Designing a nanobody against MESH1

The target was guanosine-3',5'-bis(diphosphate) 3'-pyrophosphohydrolase MESH1: MGSEAAALLEAADFAAGKHKGQRRKDPEGTPFINHPIGVARILAHEAGVTDIVVLQAALLHDTVEDTDTTFSEIEERFGEEVRHVVEEVTDDKALPKMERKRLQIERAPGSSPRAKLVKLADKLYNLRDLNRCTPQG

The starting nanobody, numbered sequentially along its chain: QVQLQESGGGLVQPGGSLRLSCAASGDTDGLMLSGWYRQSPGKQRELVATIMPDGVTLHVYSVKGRFTISRENAKNAWYLQMNSLKPEDTGVYYCHAPDEEFPVSWGQGTQVTVSS

Modelled complex:
């Protein structure tokens, strides 16, 4: 019970440090850390996910992609299971954006159940952000 | 443009079941998330469940184990099987298919009433 709360806080603190100074590209310049926290919140609060590996991976899912964090660092701090999920959901930024989107579609059938949840929550968060204004019907 | 049409709502007793259907027509290429939302009286519209084309689903905690979202990619249709209905499930149910490139599209909604 208490160890799971500490584990979530450890992952959140790590991610906040790594994303320090980074901003979303929205007009308000929202601190980037709001994104991984929002993704984890969708899983934990809205969907009732209790799997600590999934929740930590959601908090950490952009650290390797968007910071100087390495997969080895993730494994040392959070274990092999968390590192594996983070690796499964991390894009190769050396590839063009359209190629990265194509690979996401091609690789989805082979993703672990844990990685699929993180990917779904990430997409849901991002699409909600794009759709903050209700369309005129 | 994408047009969405809900059907399957109605009046049911607590413990009953309903199956909602959403039919999408028009330019349905690129639909990534297909979902169901609901609006209870006096409350804001909230997510109920969503599904990706590969079949990965997410259900909100309050309906988990009772509702099941499914999708028929070939028909551009998705469904919500609602079992063990409770009075708190009462509301207007909307299907939704957000798109990265175009404005969000909503259907007109279908009324679900669980009478007790």
């Amino acid at each position: 019970m208490g160890s799971e709360a500490a584990a979530l806080l450890e992952a959140a603190d790590f991610a906040a440090g790594k994303h320090k100074g980074q901003r979303r590209k929205d007009p308000e310049g929202t601190p980037f850390i709001n994104h991984p926290i929002g993704v984890a919140r969708i899983l934990a609060h809205e969907a009732g996910v209790t799997d600590i590996v999934v929740l930590q991976a959601a908090l950490l899912h952009d650290t390797v992609e968007d910071t100087d964090t390495t997969f080895s660092e993730i494994e040392e701090r959070f274990g092999e299971e968390v590192r594996h999920v983070v690796e499964e959901v991390t894009d190769d930024k050396a590839l063009p954006k359209m190629e990265r989107k194509r690979l996401q579609i091609e690789r989805a059938p082979g993703s672990s159940p844990r990685a699929k949840l993180v990917k779904l929550a990430d997409k849901l968060y991002n699409l909600r952000d794009l759709n903050r204004c209700t369309p005129q019907g | 443009q994408v047009q969405l049409q809900e059907s399957g709502g109605g009046l049911v007793q607590p413990g009953g079941s309903l199956r909602l259907s959403c039919a999408a027509s028009g330019d349905t290429d690129g639909l990534m998330l297909s979902g169901w939302y609901r609006q209870s009286p006096g409350k804001q519209r909230e997510l109920v469940a969503t599904i990706m084309p590969d079949g990965v689903t997410l259900h909100v905690y309050s309906v988990k184990g009772r509702f099941t979202i499914s999708r028929e990619n070939a028909k551009n249709a998705w469904y919500l099987q609602m079992n063990s209905l409770k009075p708190e499930d009462t509301g207007v149910y909307y299907c939704h298919a957000p798109d990265e490139e175009f404005p969000v599209s909503w259907g007109q909604g279908t009324q679900v009433t669980v009478s007790s």

Every structure here was predicted, and every outcome was computed from those models rather than measured.

The first candidate made the replacement V56G in CDR2, where valine rested against target K116 and L120. Predicted affinity rose sharply, and this became the working design. Glycine only grazed those residues, but binder M52 now reached target K123 and binder D54 formed a backbone hydrogen bond to target K116, while framework V60 left target E46. Removing the side chain probably let the loop settle closer to the helix.

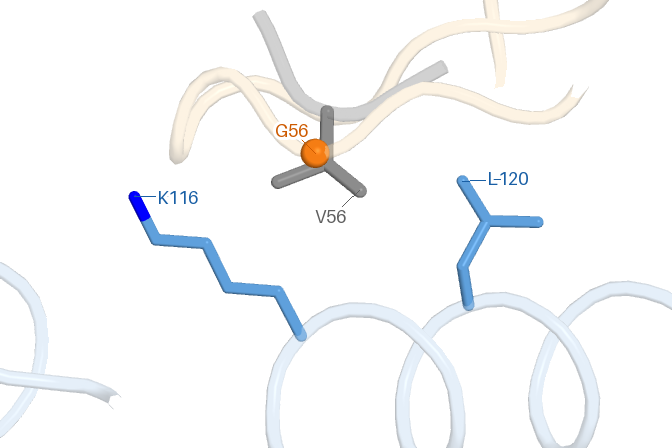
V56G beside target K116 and L120, with the old side chain gray, the new residue orange and the target blue. Only one of the repeated predictions is pictured each time, with dashes for its possible hydrogen bonds; only those that persist from model to model count as bonds in the text.

Next came L31I, P53S and P98A, one in each CDR. Only P98 had a steady partner, target L127. The set was predicted to be neutral and was not kept. Alanine still met L127 and the other two stayed free, so the interface changed little, although binder L33 lost target L124.

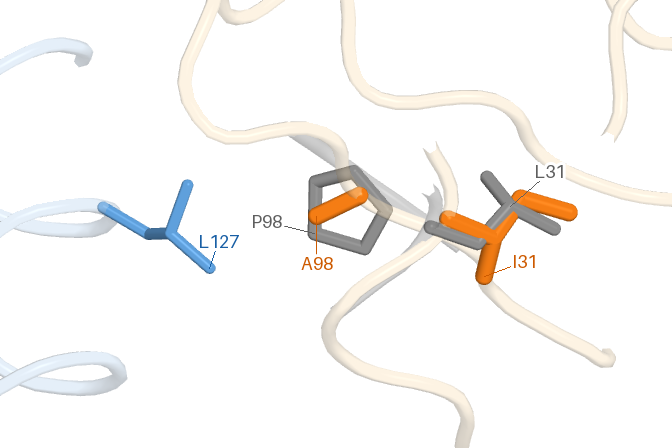
P98A and L31I with target L127, the old binder overlaid on the new pose.

L58V and H59Y in CDR2 were combined with D99T in CDR3. L58 had lain against target A47 and L120, while H59 brushed target E46 and A47 and D99 brushed target L127. The predicted effect was strongly negative. No reliable binding arrangement emerged. Shortening the leucine may have loosened a hydrophobic contact, but its share could not be separated.

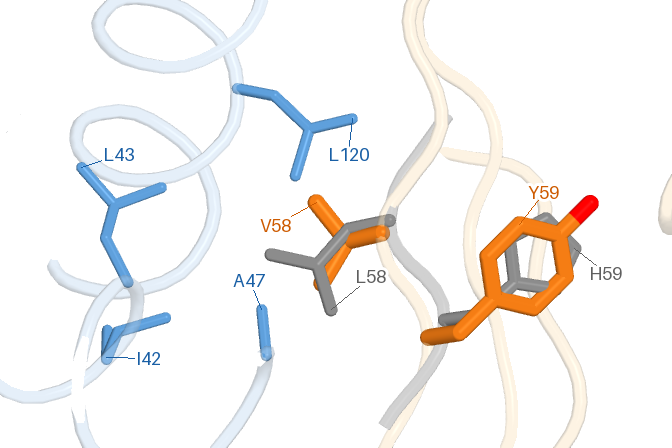
L58V and H59Y overlaid on the earlier pose, near target I42, L43, A47 and L120.

F102Y added a hydroxyl to a CDR3 ring that had no lasting target contact. Predicted affinity was essentially unchanged, and the working design kept phenylalanine. The tyrosine found no partner either.

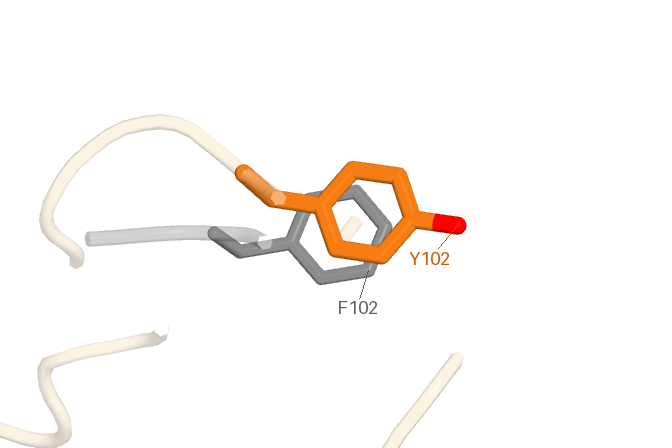
F102Y, with no target residue near enough to draw.

P53S was then tried alone, replacing a CDR2 proline that made no steady contact. It was predicted to be deleterious. Serine also stayed clear of the target, so the contacts did not explain the result, though losing proline's rigidity might have mattered.

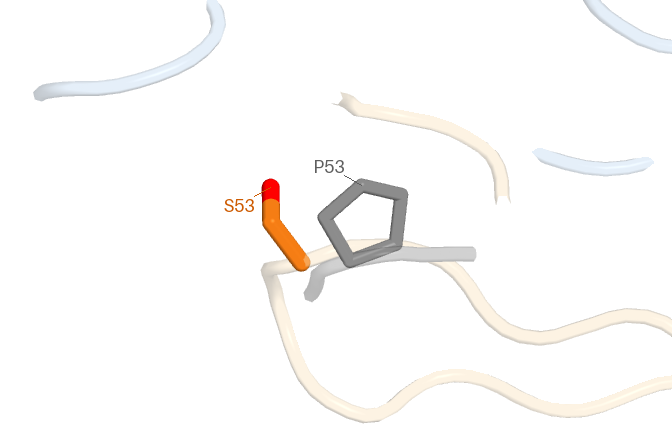
P53S, with no target residue within drawing range.

Another candidate joined M32D and L33M in CDR1 to V104E in CDR3. On the target, M32 had touched K123, L33 had covered K123, L124 and L127, and V104 had skimmed N131. Predicted affinity rose, and all three entered the working design. D32 formed a salt bridge with K123, M33 added target L120, and E104 hydrogen-bonded to N131. Binder D54 also gained a salt bridge to target K119. Acidic groups plausibly suited this lysine-rich helix, although no single replacement could be credited.

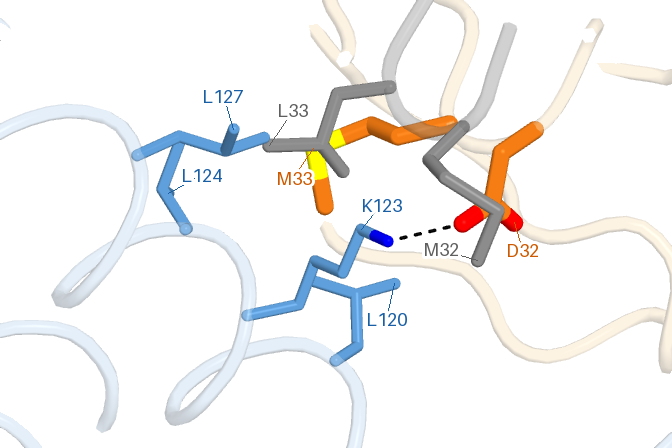
L33M and M32D with target L120, K123, L124 and L127.

D54Y replaced the CDR2 aspartate that lay against target K116, made a backbone hydrogen bond to it and paired with target K119. The predicted effect was negative. Tyrosine instead contacted target I105, A108 and P109, and this nonpolar packing apparently failed to repay the lost polar interactions.

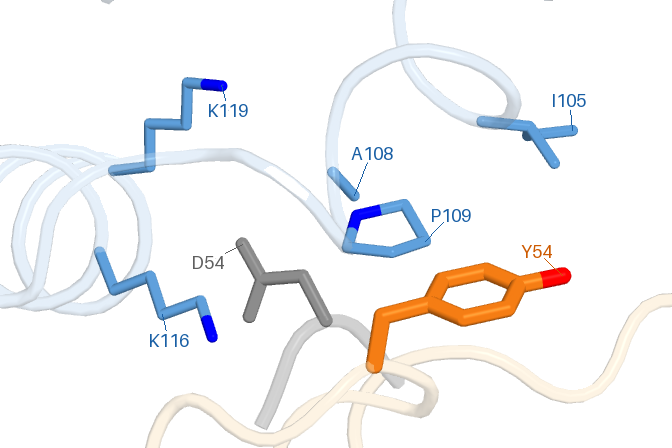
D54Y among target I105, A108, P109, K116 and K119.

G56R put a long, positive side chain where glycine just grazed target K116 and L120. Predicted affinity fell steeply, and the complex could not be modelled with confidence. Since glycine had also beaten valine, crowding seemed likely, perhaps worsened by repulsion from K116.

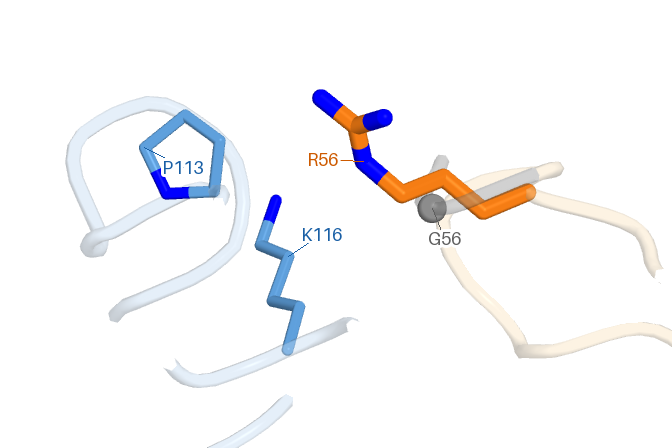
G56R near target P113 and K116.

D32Q, D99S and P103F came together. D32 had paired with target K123, while in CDR3, D99 lightly touched target L127 and P103 leaned on target N131. The combination was predicted to be highly deleterious. Glutamine hardly reached K123, neither new CDR3 residue held a contact, and binder D54 lost its bridge to target K119. Losing both charge pairs was a plausible contributor.

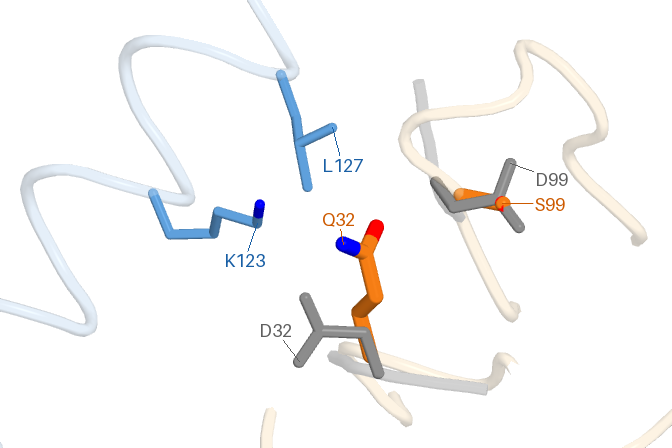
D32Q and D99S with target K123 and L127.

D54F placed a purely hydrophobic ring where aspartate engaged target K116 and K119. Predicted affinity fell. Phenylalanine lay against target A108 and P109 instead, echoing tyrosine and suggesting that the aspartate's polar interactions were worth more than aromatic surface.

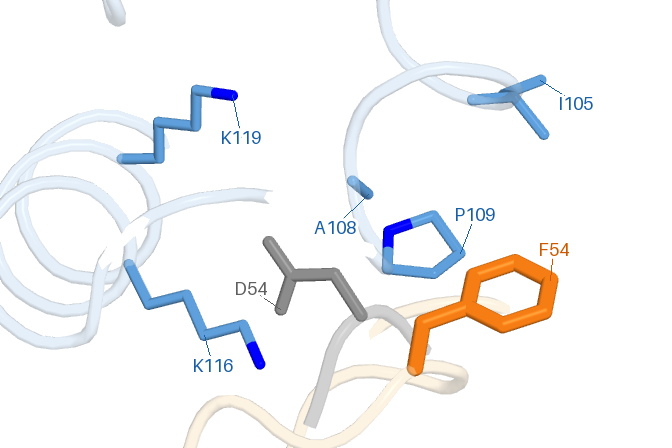
D54F with target I105, A108, P109, K116 and K119.

M52F changed the CDR2 methionine resting on target L120 and K123. The predicted effect was large and negative, with no dependable pose to inspect. A rigid ring may have been too bulky for a space that accepted flexible methionine.

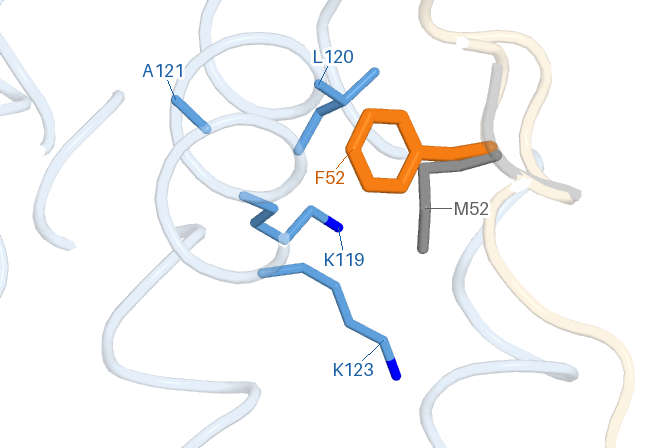
M52F superimposed on the earlier pose, beside target K119, L120, A121 and K123.

The next candidate carried D32N, G56A and E100L. D32 had bridged to target K123, G56 had skimmed target K116 and L120, and E100 in CDR3 had faint contact with target L127 and L130. Together they were predicted to be deleterious. Asparagine only brushed K123, and leucine found no partner. Alanine pressed on K116, while binder D54 lost both its hydrogen bond there and its bridge to target K119. Even a methyl group may have displaced CDR2, though the lost charge at 32 was an equally reasonable cause.

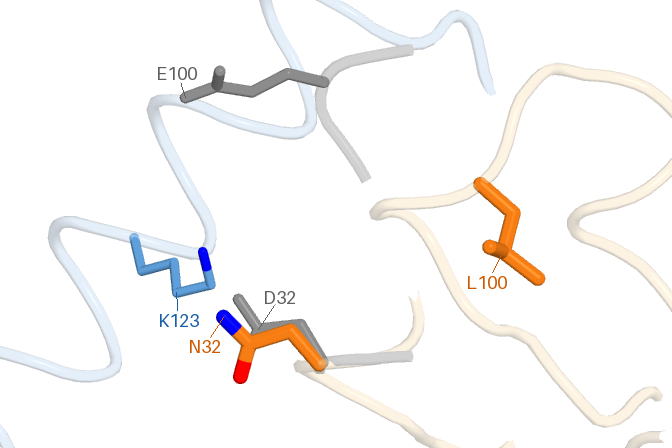
E100L and D32N with target K123, the old binder overlaid on the new pose.

P53S and F102Y then returned alongside P103R. Of the old residues, only P103 had a steady contact, with target N131. The predicted effect was positive, and the working design took all three. S53 hydrogen-bonded to target Q104, Y102 spread across target K123, N126, L127 and L130, and R103 stayed free. Binder D29 gained a salt bridge to target K101, binder E100 reached target K97 and binder E104 met target L127, while binder M33 left target L120. Neither P53S nor F102Y had helped alone, so their new contacts probably depended on context, such as each other, the intervening replacements or a CDR3 freed of P103.

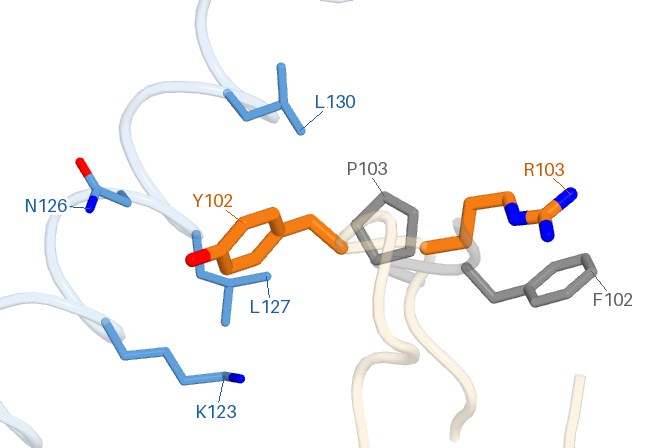
F102Y and P103R with target K123, N126, L127 and L130, the old binder overlaid on the new pose.

Y102I swapped the ring lying across target K123, N126, L127 and L130 for a shorter, branched side chain. Predicted affinity dropped. Isoleucine kept only L130, and binder D29 lost its bridge to target K101. In this pose the ring's breadth seemed to matter more than hydrophobicity alone.

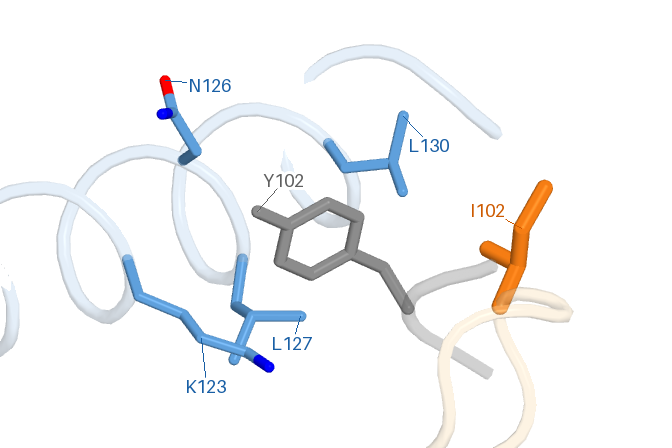
Y102I beside target K123, N126, L127 and L130.

D29Y and M33Q in CDR1 were tried with D54W. On the target, D29 had paired with K101, M33 had rested on K123 and L124, and D54 had held K116 and K119. This candidate was predicted to be severely deleterious, and its placement on the target was uncertain. It removed two acids and made a hydrophobic position polar, any of which could have contributed.

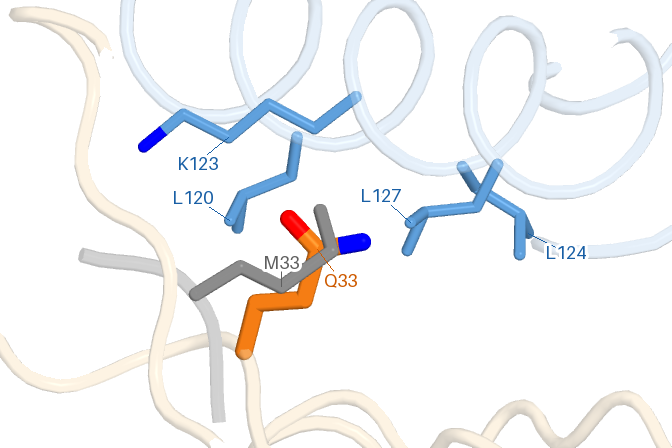
M33Q near target L120, K123, L124 and L127.

M33Y, G56R and E104N followed. M33 had contacted target K123 and L124, G56 had sat lightly by target K116 and L120, and E104 had touched target L127 and hydrogen-bonded to target N131. Predicted affinity fell a long way, leaving no trustworthy model of the complex. G56R had done similar damage alone, so the result said little about the other two.

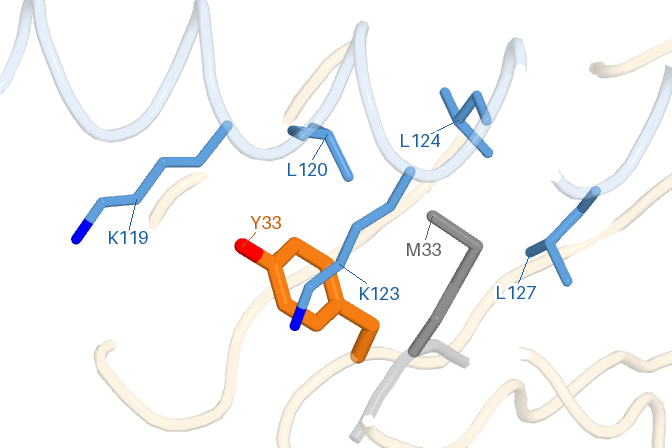
M33Y near target K119, L120, K123, L124 and L127.

M33D was combined with P98A and E101R in CDR3. M33 had lain on target K123 and L124 and P98 on target L127, while E101 grazed target L130. The predicted effect was strongly negative. Aspartate kept K123 but lost L124, alanine retained L127, and arginine had no partner. Binder L47 reached L124 and binder D99 made a backbone hydrogen bond to K123, but binder D29 lost its bridge to target K101. Placing a charge beside the target's leucines was a likely cost, though the charge reversal at 101 could also have hurt.

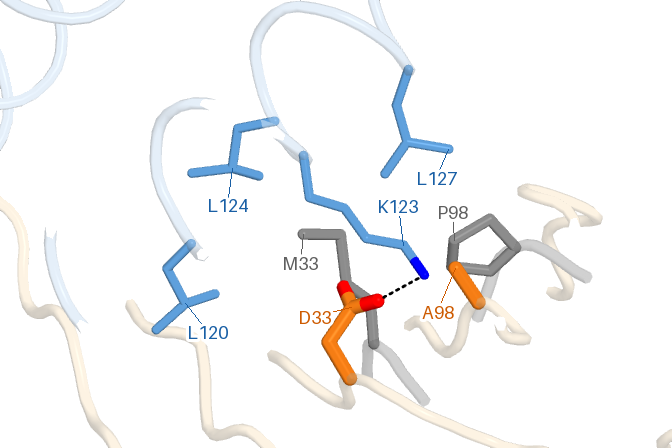
M33D and P98A with target L120, K123, L124 and L127.

D29S, M52A and P98A trimmed residues that had respectively bridged to target K101, covered target L120 and K123, and rested on target L127. The set was predicted to be neutral and was not adopted. The smaller residues only brushed K101, L120 and L127, while binder D32 added packing against K123. The trimmed contacts were apparently dispensable or compensated for.

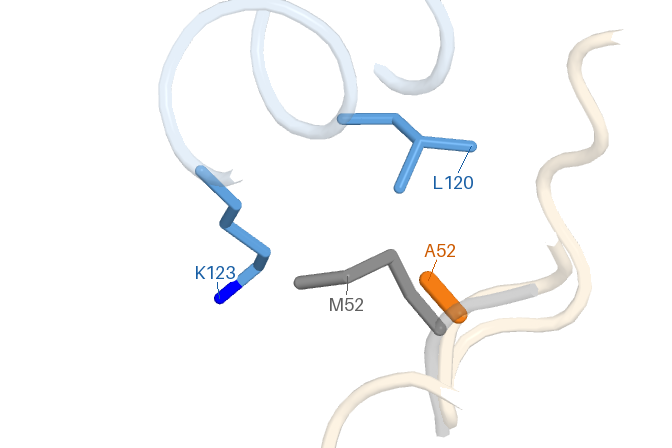
M52A beside target L120 and K123.

The best design overall carried M32D, L33M, P53S, V56G, F102Y, P103R and V104E, with a confidently modelled interface and predicted affinity far above the start: QVQLQESGGGLVQPGGSLRLSCAASGDTDGLDMSGWYRQSPGKQRELVATIMSDGGTLHVYSVKGRFTISRENAKNAWYLQMNSLKPEDTGVYYCHAPDEEYRESWGQGTQVTVSS

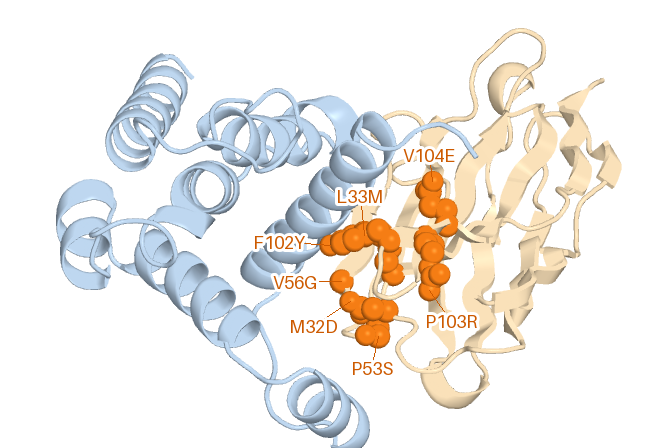
The final complex, with the target pale blue, the binder pale orange and side chains that differ from the start as orange spheres.

The predictions favored a binder that covered the leucines of the target helix from K116 to N131 and met its lysines with acids. On the binder, that meant aspartates at 32 and 54 for target K123 and K119, hydrophobic side chains at 33 and 58, and glycine at 56, the clearest single gain. Tyrosine at 102 was preferred to isoleucine once it reached the helix. Binder S53 and E104 added hydrogen bonds, framework Y61 and K64 held the backbone of target E46 and A47, and binder D29, M52 and P98 tolerated joint trimming.

The predictions disfavored bulk at binder position 56 and aromatic rings at 52 or 54. Less certainly, because the evidence came from combined replacements, they also argued against removing the charge at 32, making 33 polar or shortening L58.